# Antibody substitutions at the surface of a bacterial HMA domain

A methionine on a helix, just beyond a cysteine pair, lay at the centre of the antibody's site on a bacterial HMA domain-containing protein. All structures and binding effects were predicted by computation, with no experimental measurement.

Target sequence: MVKKVFLIKDMHCTACVMRVEGIEDDLPGIKHISASYQKQQMSVEYDENQVSEAQIISAVARLGYHVEMN

Starting antibody Fv: VH: QVQLVQSGAEVRKPGASVTVSCKTSGYTFTKFPVVWVRQAPGQGLEWMGVILPKHGVTYFAQKFKGRVTLTRDTSTSTVFMELSSLRSDDTAIYYCAREPLYRVSLHSKYESPFWGQGTLVTVSS VL: DIVMTQSPLSLPVTPGEAASISCRSSQSVVIPQNLQMLDWYLQKPGQSPQLLIYLASNRDTGVPHRFSGSGSGTEFTLKISRVEAEDVGVYYCMQSFGNSTFGQGTKVEIK

Backbone model:
């Protein structure tokens, strides 16, 4: 299990949060996902044997958001 | 069928607090944000805040920050709005509403909003 | 907070005439995939608000085709091609780019 925080500076609203959190429906290795448009952050807890960081980043990018690493 | 049913009218004195409940049914409670909107007599609509029931995350309009608290009880599918330090200009109808969904995932579809019936809160000496 | 400015604030119309309401935001309300986070609501006398148009141009379920929305970025328009008596009420634009805000409202009434 890995827990990681991602920055999404183009996330500004409730709809954005719902869209970003919705990637868990497409990525079964995600155990917990929570996003905040106030913090512009996405916190993900995932099984690294089922899903990679790159897959999480790609899922967010397909929605049109840009993920930044610290 | 989707319903949002609000608690009944309230009368309070200045300085008190009030809580309005919003009981939901007919949909998956944790899937949709719930917004609170108020309307003073003869005035326009005023967005107060939103709660995302899955994690209980809340966001508030700057005007209400520090005075409004939004909570939920997932076991009863109910949202609560508490407004504290009441003033006479807080007299309004308070609405809860299920926020629309706008394709929030690759497999989701647009879903319409639904509104509660409104709750009159009167603040008078 | 994003300020939403509606024009006109009062709109008396004759039945069968067209009506046009504008809404301007103090900043762009566009999120990724060119989604215009601008909705139009109608509040009929004595009722809860009802959604008419979502994402600038899409009619909600059951909304008559005489209602249409357009615009992008900071400027948006709601049009009613032929006003009917049941269209009386107050129309609000609302942005959801950030914490939501409503315009002041446009009261449409029969003259």
């Amino acid at each position: 299990m890995v827990k990681k925080v991602f920055l999404i500076k183009d996330m500004h609203c409730t709809a954005c949060v719902m869209r970003v959190e919705g990637i868990e429906d497409d990525l079964p290795g995600i155990k917990h996902i929570s996003a905040s448009y106030q913090k512009q952050q996405m916190s993900v807890e995932y099984d690294e044997n089922q899903v990679s960081e790159a897959q999480i980043i790609s899922a967010v990018a397909r929605l049109g958001y840009h993920v930044e690493m610290n | 069928q989707v319903q949002l049913v609000q608690s009944g009218a309230e009368v309070r004195k200045p300085g008190a607090s009030v809580t309005v409940s919003c009981k939901t049914s007919g949909y998956t409670f944790t899937k949709f944000p719930v917004v609170w909107v108020r309307q003073a007599p003869g005035q326009g609509l005023e967005w107060m805040g939103v709660i995302l029931p899955k994690h209980g995350v809340t966001y508030f309009a700057q005007k209400f920050k520090g005075r409004v608290t939004l909570t939920r009880d997932t076991s009863t599918s109910t949202v609560f709005m508490e407004l504290s330090s009441l003033r006479s200009d807080d007299t309004a109808i308070y609405y809860c509403a299920r926020e629309p969904l706008y394709r929030v995932s690759l497999h989701s579809k647009y879903e319409s909003p639904f509104w509660g019936q409104g709750t009159l809160v009167t603040v008078s000496s | 907070d994003i300020v939403m400015t509606q024009s006109p604030l009062s709109l008396p119309v004759t039945p069968g005439e067209a009506a046009s309401i504008s809404c301007r935001s103090s900043q762009s309300v566009v999120i990724p995939q060119n989604l215009q986070m601008l909705d139009w609501y109608l509040q009929k006398p004595g009722q809860s608000p009802q959604l008419l148009i979502y994402l600038a141009s899409n009619r909600d379920t059951g909304v008559p085709h005489r209602f249409s929305g357009s615009g992008s970025g900071t400027e948006f328009t709601l049009k009613i091609s032929r006003v009917e008596a049941e269209d009386v009420g107050v129309y609000y634009c609302m942005q959801s780019f950030g914490n939501s805000t409503f315009g002041q409202g446009t009261k449409v009434e029969i003259k």

H: and L: mark the antibody's heavy and light chains, and target residues carry no prefix. Numbering is sequential along each chain. Each candidate was built from and compared with the parent, the best design at that point.

In the starting model, M18 was contacted by H:P33 in CDR-H1, H:L52 in CDR-H2 and H:V104 in CDR-H3. H:K54 formed a salt bridge with E24, CDR-L1 covered R62 to Y65, and CDR-L3 reached H12 and Y37.

## The loops around the central helix

The first candidate, H:L101->V/H:S105->F/L:P32->W, weakened the modelled interaction. In CDR-H3, H:S105 had rested against G22, whereas phenylalanine found no lasting partner, and neither residue at H:101 had one. The CDR-L1 tryptophan kept proline's packing against G64 and Y65, but neighbouring L:Q33 lost its hydrogen bonds to R19 and the R62 backbone. These losses may have outweighed new heavy-chain contacts with T14.

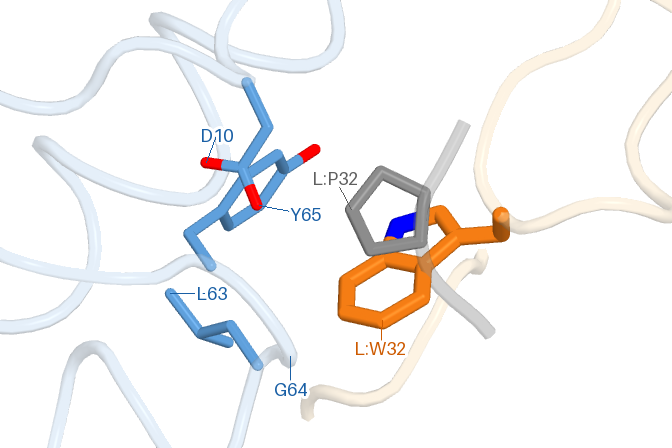
L:P32->W is shown near D10, L63, G64 and Y65, with the old side chain gray, the new one orange and target residues blue. Here and below, any dashes link polar atoms that lie close in one sampled model; the description keeps to bonds found in a majority of the models.

H:Y59->N/H:L106->Y was predicted to be deleterious. In CDR-H2, H:Y59 had lain against Y37 and Q38; asparagine touched and hydrogen-bonded to Y37 but gave up Q38. In CDR-H3, tyrosine turned marginal contacts into packing with D26 and a hydrogen bond to R62. Further polar contacts appeared elsewhere, but H:L52 left M18, possibly a costly loss of hydrophobic packing.

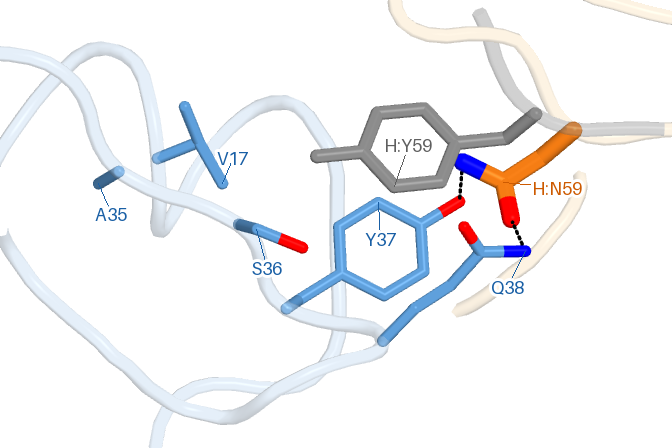
H:Y59->N is shown with V17, A35, S36, Y37 and Q38.

With H:Y59->R/H:L101->D/H:R103->K, the modelled interaction became much weaker. In the parent, H:Y59 contacted Y37 and Q38, H:L101 had no stable partner, and H:R103 only grazed R19. The candidate could not be placed reliably on the target, so contacts could not explain the decline.

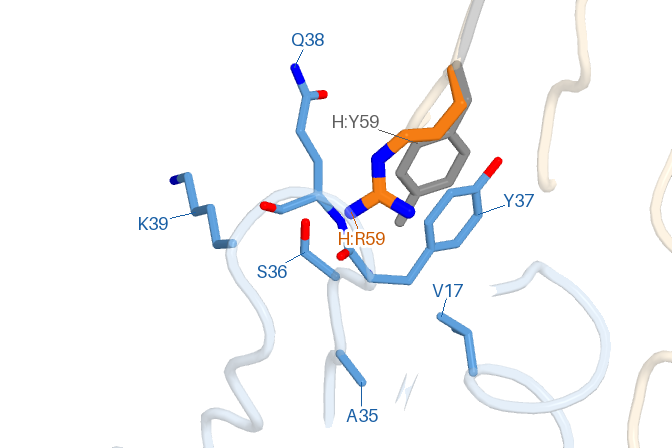
H:Y59->R is overlaid on the parent's pose near Y37, Q38 and K39.

H:V57->K/L:F97->Y was predicted to be beneficial and became the parent. H:V57 in CDR-H2 had made no persistent contact. The longer, positively charged lysine lay along E21, formed a salt bridge with it and hydrogen-bonded to the A35 backbone. Nearby, H:K54 gained a salt bridge to D25 and H:H55 engaged E24. In CDR-L3, L:97 exchanged packing on H12 for packing on C13 and a backbone-to-backbone hydrogen bond with A15. Better charge pairing with the acidic helix plausibly helped, although the substitutions were not separated here.

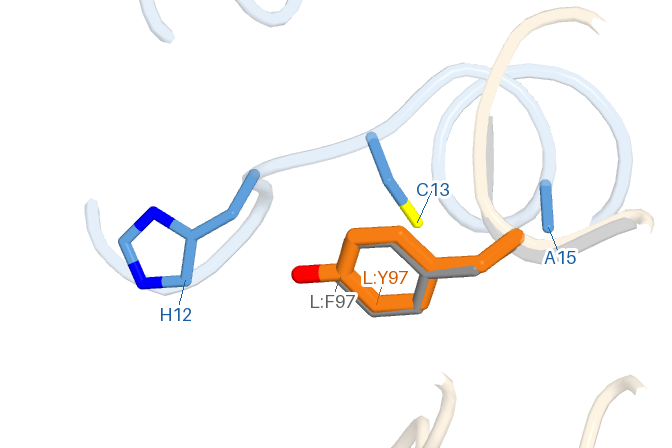
L:F97->Y is shown with H12, C13 and A15, the earlier antibody overlaid on the new pose.

The candidate H:H55->R/L:P32->S/L:N99->A greatly weakened the modelled interaction. It altered separate loops at once: H:H55 had touched and hydrogen-bonded to E24, L:P32 had rested on G64 and Y65, and L:N99 had hydrogen-bonded to T14. No dependable binding arrangement emerged, leaving the responsible change unidentified.

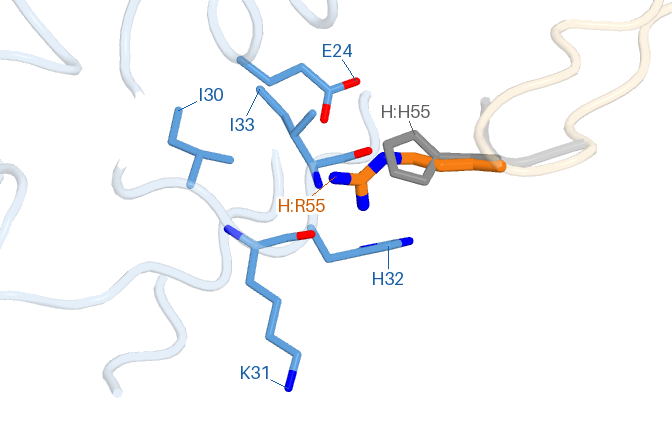
H:H55->R is superimposed on the parent's pose near E24, H32 and I33.

H:R103->F/H:S105->D, both in CDR-H3, was predicted to be strongly deleterious. Arginine had packed against M18 and shared a backbone hydrogen bond with R19, while phenylalanine merely brushed R19. Aspartate lost serine's hydrogen bond to D26, perhaps through repulsion between like charges. The antibody shifted, gaining some CDR-H2 contacts but losing packing on E24, L63 and C13.

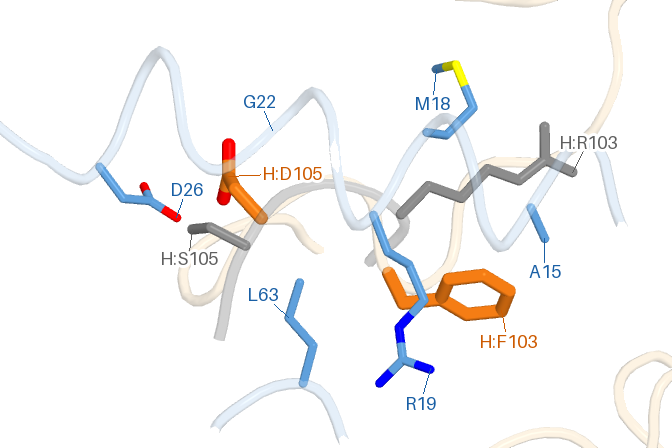
H:R103->F/H:S105->D is shown with M18, R19, G22 and D26.

The modelled interaction also became much weaker with H:L106->T/L:P32->W/L:S96->I. Threonine lost leucine's packing against R62 and L63, and tryptophan met D10 in place of proline's partners G64 and Y65. L:96 remained marginal, moving from A15 toward H12 and C13. The antibody adopted a different pose, so these contacts may have reflected overall rearrangement more than local preferences.

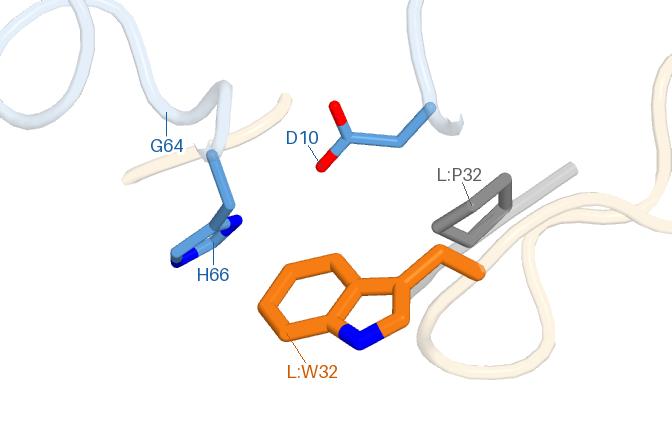
L:P32->W is shown with D10, G64 and H66, the parent overlaid on the new pose.

The single CDR-H2 substitution H:K54->H was predicted to be deleterious. Lysine had formed salt bridges with E24 and D25, whereas histidine only skimmed E24 and I33. Adjacent H:H55 also left E24 for the I33 backbone. Shorter and mostly uncharged, histidine was probably a poor match for this acidic patch.

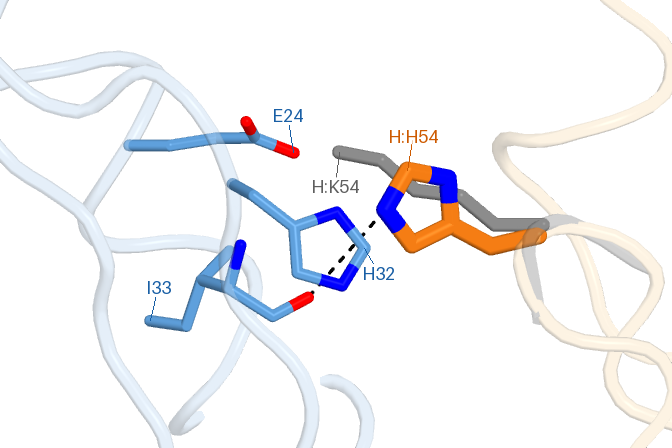
H:K54->H is shown with E24, H32 and I33, the parent overlaid on the new pose.

## The L63 edge and the cysteine loop

H:L106->P/L:Q33->L/L:N34->G strengthened the modelled interaction and was carried forward. Proline in CDR-H3 kept leucine's contact with L63 and traded R62 for G22. In CDR-L1, L:33 gave up glutamine's hydrogen bonds to R19 and the R62 backbone, and leucine packed against G64 as well as L63. Neither residue at L:34 held a steady contact, while H:V50 newly reached M18. Nonpolar cover around L63 may have helped, but proline and glycine can also reshape loops, and no substitution could be credited alone.

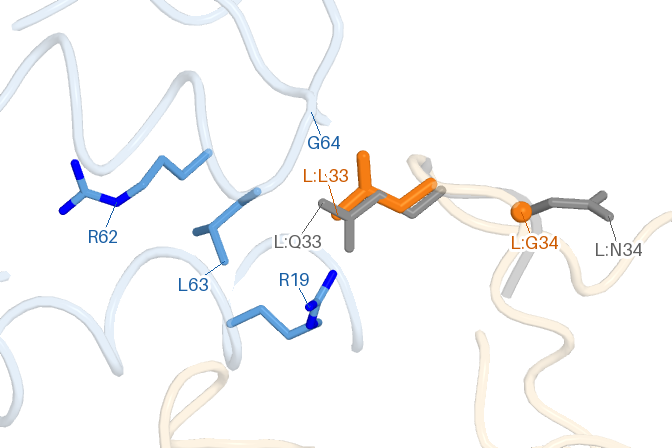
L:Q33->L/L:N34->G is shown with R19, R62, L63 and G64.

L:G98->Q in CDR-L3 was predicted to be beneficial and gave the next parent. Glycine had scarcely reached T14. Glutamine lay against Y37 and hydrogen-bonded to both Y37 and the T14 backbone. L:N99 now bonded to T14 through its own backbone, and H:V50 lost M18. The amide side chain apparently bridged two target loops that glycine could not span.

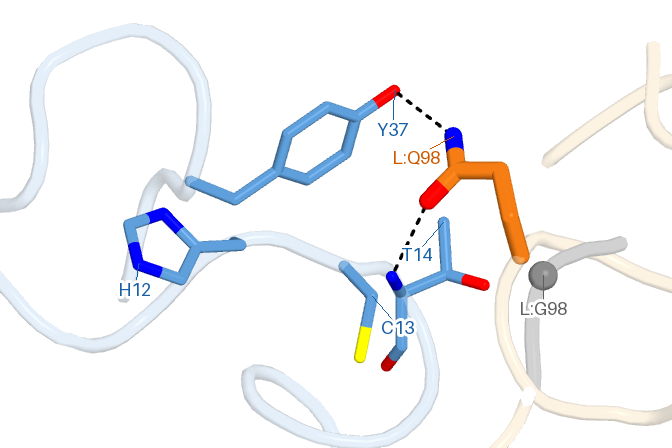
L:G98->Q is shown with H12, C13, T14 and Y37.

L:L33->W made the modelled interaction much weaker. Tryptophan retained leucine's packing on L63 and G64, added R62, and hydrogen-bonded to the R62 and L63 backbones. However, H:P106 lost L63. The bulky ring may have disturbed the way both chains shared that residue, though the contacts hardly explained so large a decline.

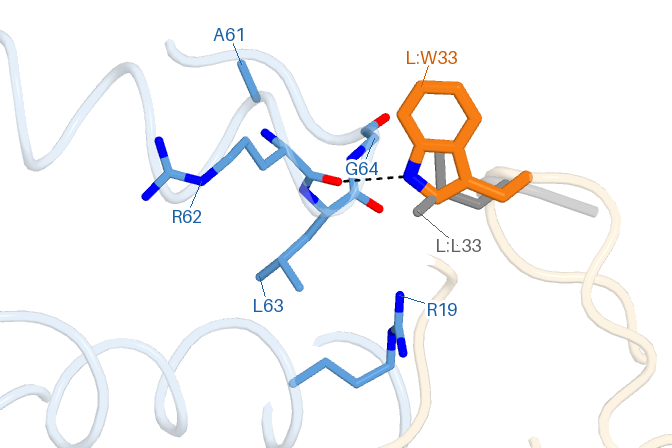
L:L33->W is shown with R19, A61, R62, L63 and G64.

## CDR-L3 and CDR-H2 on either side of the helix

H:K54->R/L:Y97->W was predicted to be strongly deleterious. Arginine preserved the salt bridges to E24 and D25. Tryptophan preserved the C13 packing and the backbone bond with A15, and also touched H12. The contacts offered no explanation, and the cost could not be assigned to either seemingly conservative substitution.

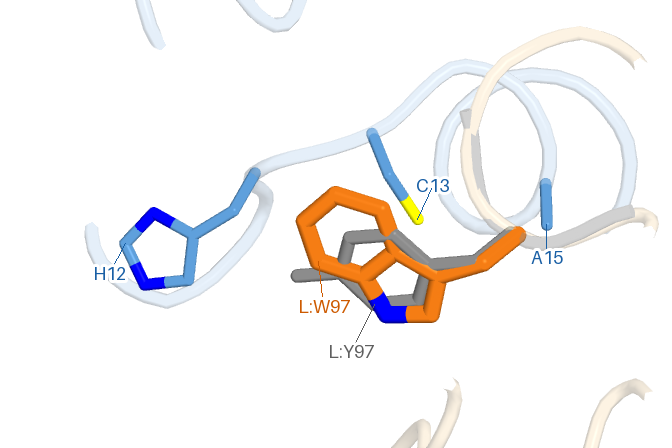
L:Y97->W is shown with H12, C13 and A15.

With L:Y97->N alone, the modelled interaction weakened sharply. Asparagine kept only a faint contact with C13 and lost the backbone bond to A15. The hydrogen bonds from L:Q98 to T14 and Y37, and from L:N99 to T14, also disappeared. Tyrosine therefore seemed to position CDR-L3 so that its neighbours could bond.

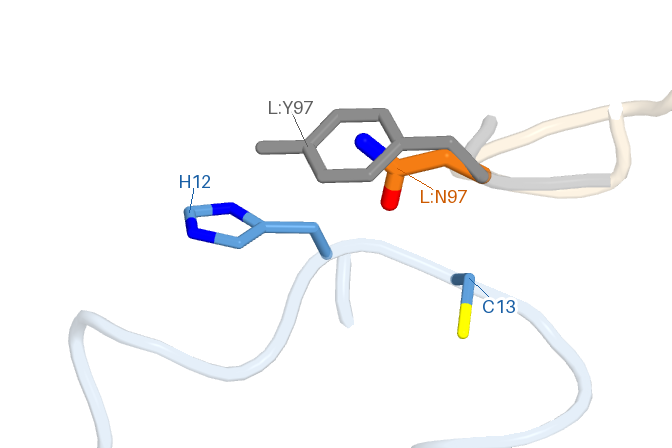
L:Y97->N is shown with H12 and C13, the parent overlaid on the new pose.

H:K57->T was predicted to be deleterious. Threonine, like the original valine, made no lasting contact, forfeiting lysine's links to E21 and the A35 backbone. H:K54 also lost D25, and H:H55 no longer packed against E24 or H32. This isolated change suggested that a long, positive side chain here steadied much of CDR-H2.

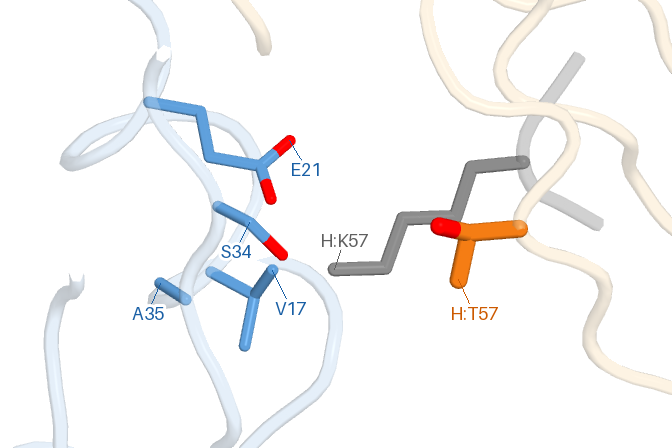
H:K57->T is shown with V17, E21, S34 and A35.

## CDR-H3 and the light chain around R19

H:V104->K/L:I31->D/L:Q98->M gave a weaker modelled interaction. At H:104 and L:I31, previously glancing contacts gave way to salt bridges with D25 and R19, respectively. Methionine packed against C13 and Y37 but lacked glutamine's hydrogen bonds. Packing was redistributed elsewhere, with gains at E24, C16 and R19 and losses at M18, L63 and G64. The added charge pairs apparently did not repay what was lost.

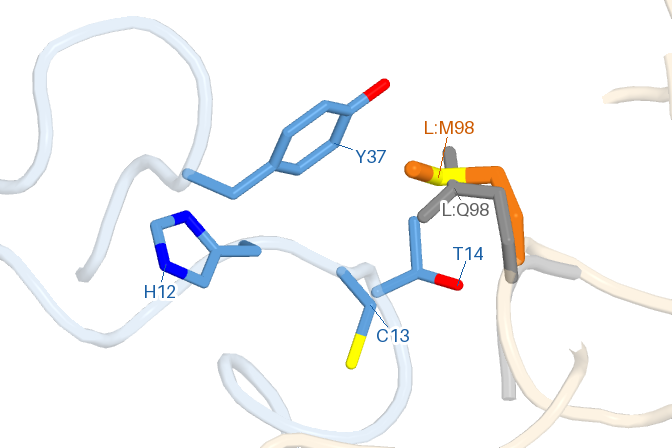
L:Q98->M is shown with H12, C13, T14 and Y37.

H:V104->W/L:L33->H was predicted to be neutral, and the parent was retained. Tryptophan settled against M18, which valine had only brushed. Histidine kept leucine's packing on L63 and G64 and added hydrogen bonds to the R62 and G64 backbones. Either the extra contacts were worth little or the substitutions offset each other.

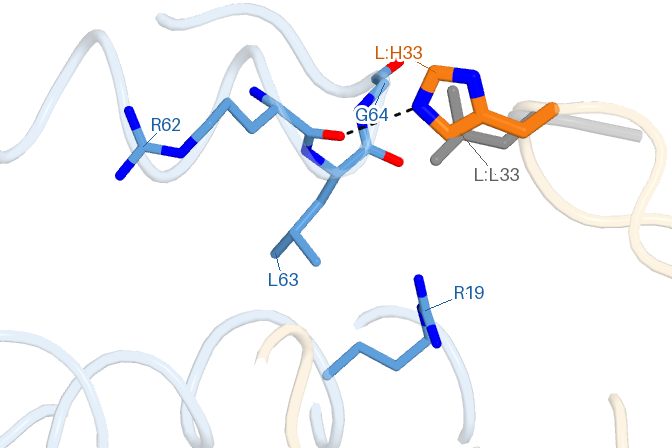
L:L33->H is shown with R19, R62, L63 and G64.

H:S105->N left the modelled interaction essentially unchanged and was not kept. Asparagine hydrogen-bonded to D26, which serine hardly reached in this parent, and H:V104 gained packing on M18. A surface hydrogen bond competes with water, which may explain the lack of benefit.

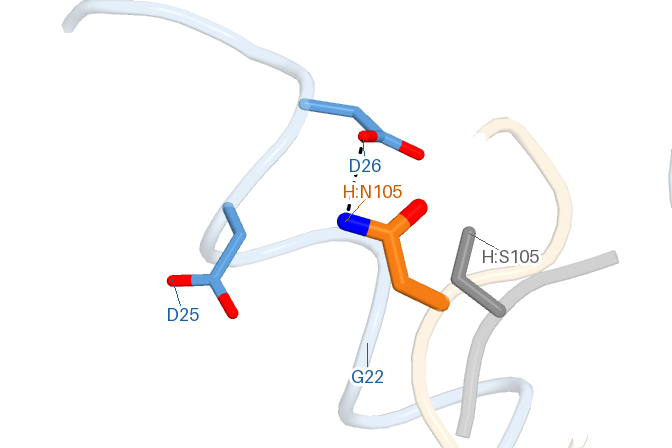
H:S105->N is shown with G22, D25 and D26.

L:L33->G was predicted to be deleterious. Removing the side chain reduced the packing on L63 and G64 to a slight touch, although L:I31 gained contact with C16. Together with the tryptophan and histidine candidates, this suggested that L:33 suited a side chain of intermediate size.

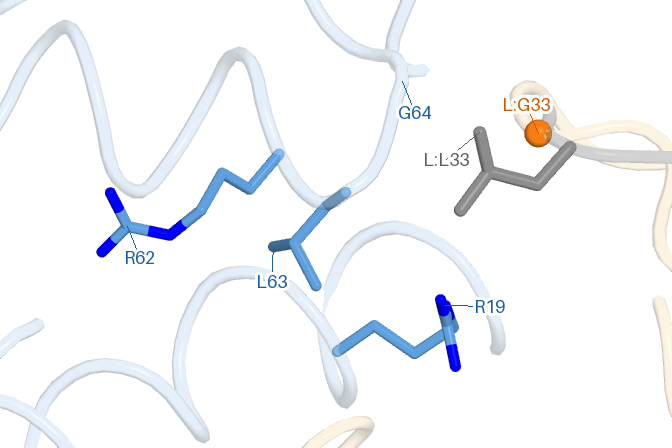
L:L33->G is shown with R19, R62, L63 and G64.

## The whole interface

The best design carried H:V57->K/H:L106->P/L:Q33->L/L:N34->G/L:F97->Y/L:G98->Q. Its interface was predicted with confidence, and its modelled interaction was much stronger than that of the starting antibody.

Final design: VH: QVQLVQSGAEVRKPGASVTVSCKTSGYTFTKFPVVWVRQAPGQGLEWMGVILPKHGKTYFAQKFKGRVTLTRDTSTSTVFMELSSLRSDDTAIYYCAREPLYRVSPHSKYESPFWGQGTLVTVSS VL: DIVMTQSPLSLPVTPGEAASISCRSSQSVVIPLGLQMLDWYLQKPGQSPQLLIYLASNRDTGVPHRFSGSGSGTEFTLKISRVEAEDVGVYYCMQSYQNSTFGQGTKVEIK

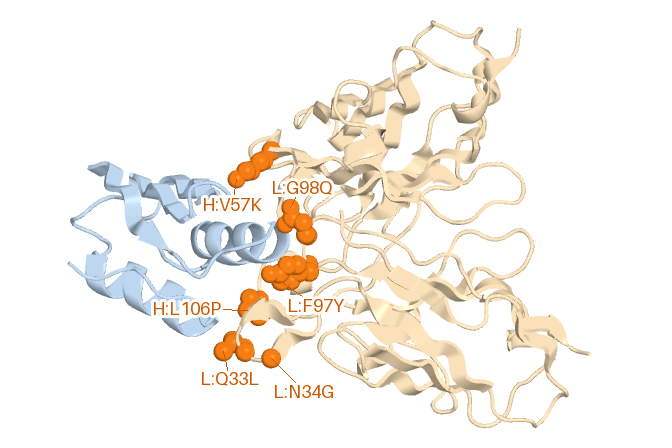
The final complex is shown with the target pale blue, the antibody pale orange and side chains that differ from the start as orange spheres.

Along the acidic helix, the predictions favored lysines at H:54 and H:57, facing E24, D25 and E21, with H:H55 alongside and H:L52 and H:Y59 covering M18. At the cysteine loop, they favored tyrosine at L:97 against C13 and a hydrogen-bonding glutamine at L:98 between T14 and Y37. From L63 to Y65, they favored moderately sized nonpolar residues: leucine at L:33, accompanied by prolines at L:32 and H:106, whose individual contributions were not isolated.

The predictions disfavored replacing either lysine with a shorter, neutral residue, placing a small polar residue at L:97, and putting glycine or tryptophan at L:33. Combinations containing tryptophan at L:32 or L:97, or removing H:Y59, also fared poorly. Extra contacts from H:104 or H:105 brought no predicted gain, and new hydrogen bonds or salt bridges often failed to help when existing packing was lost.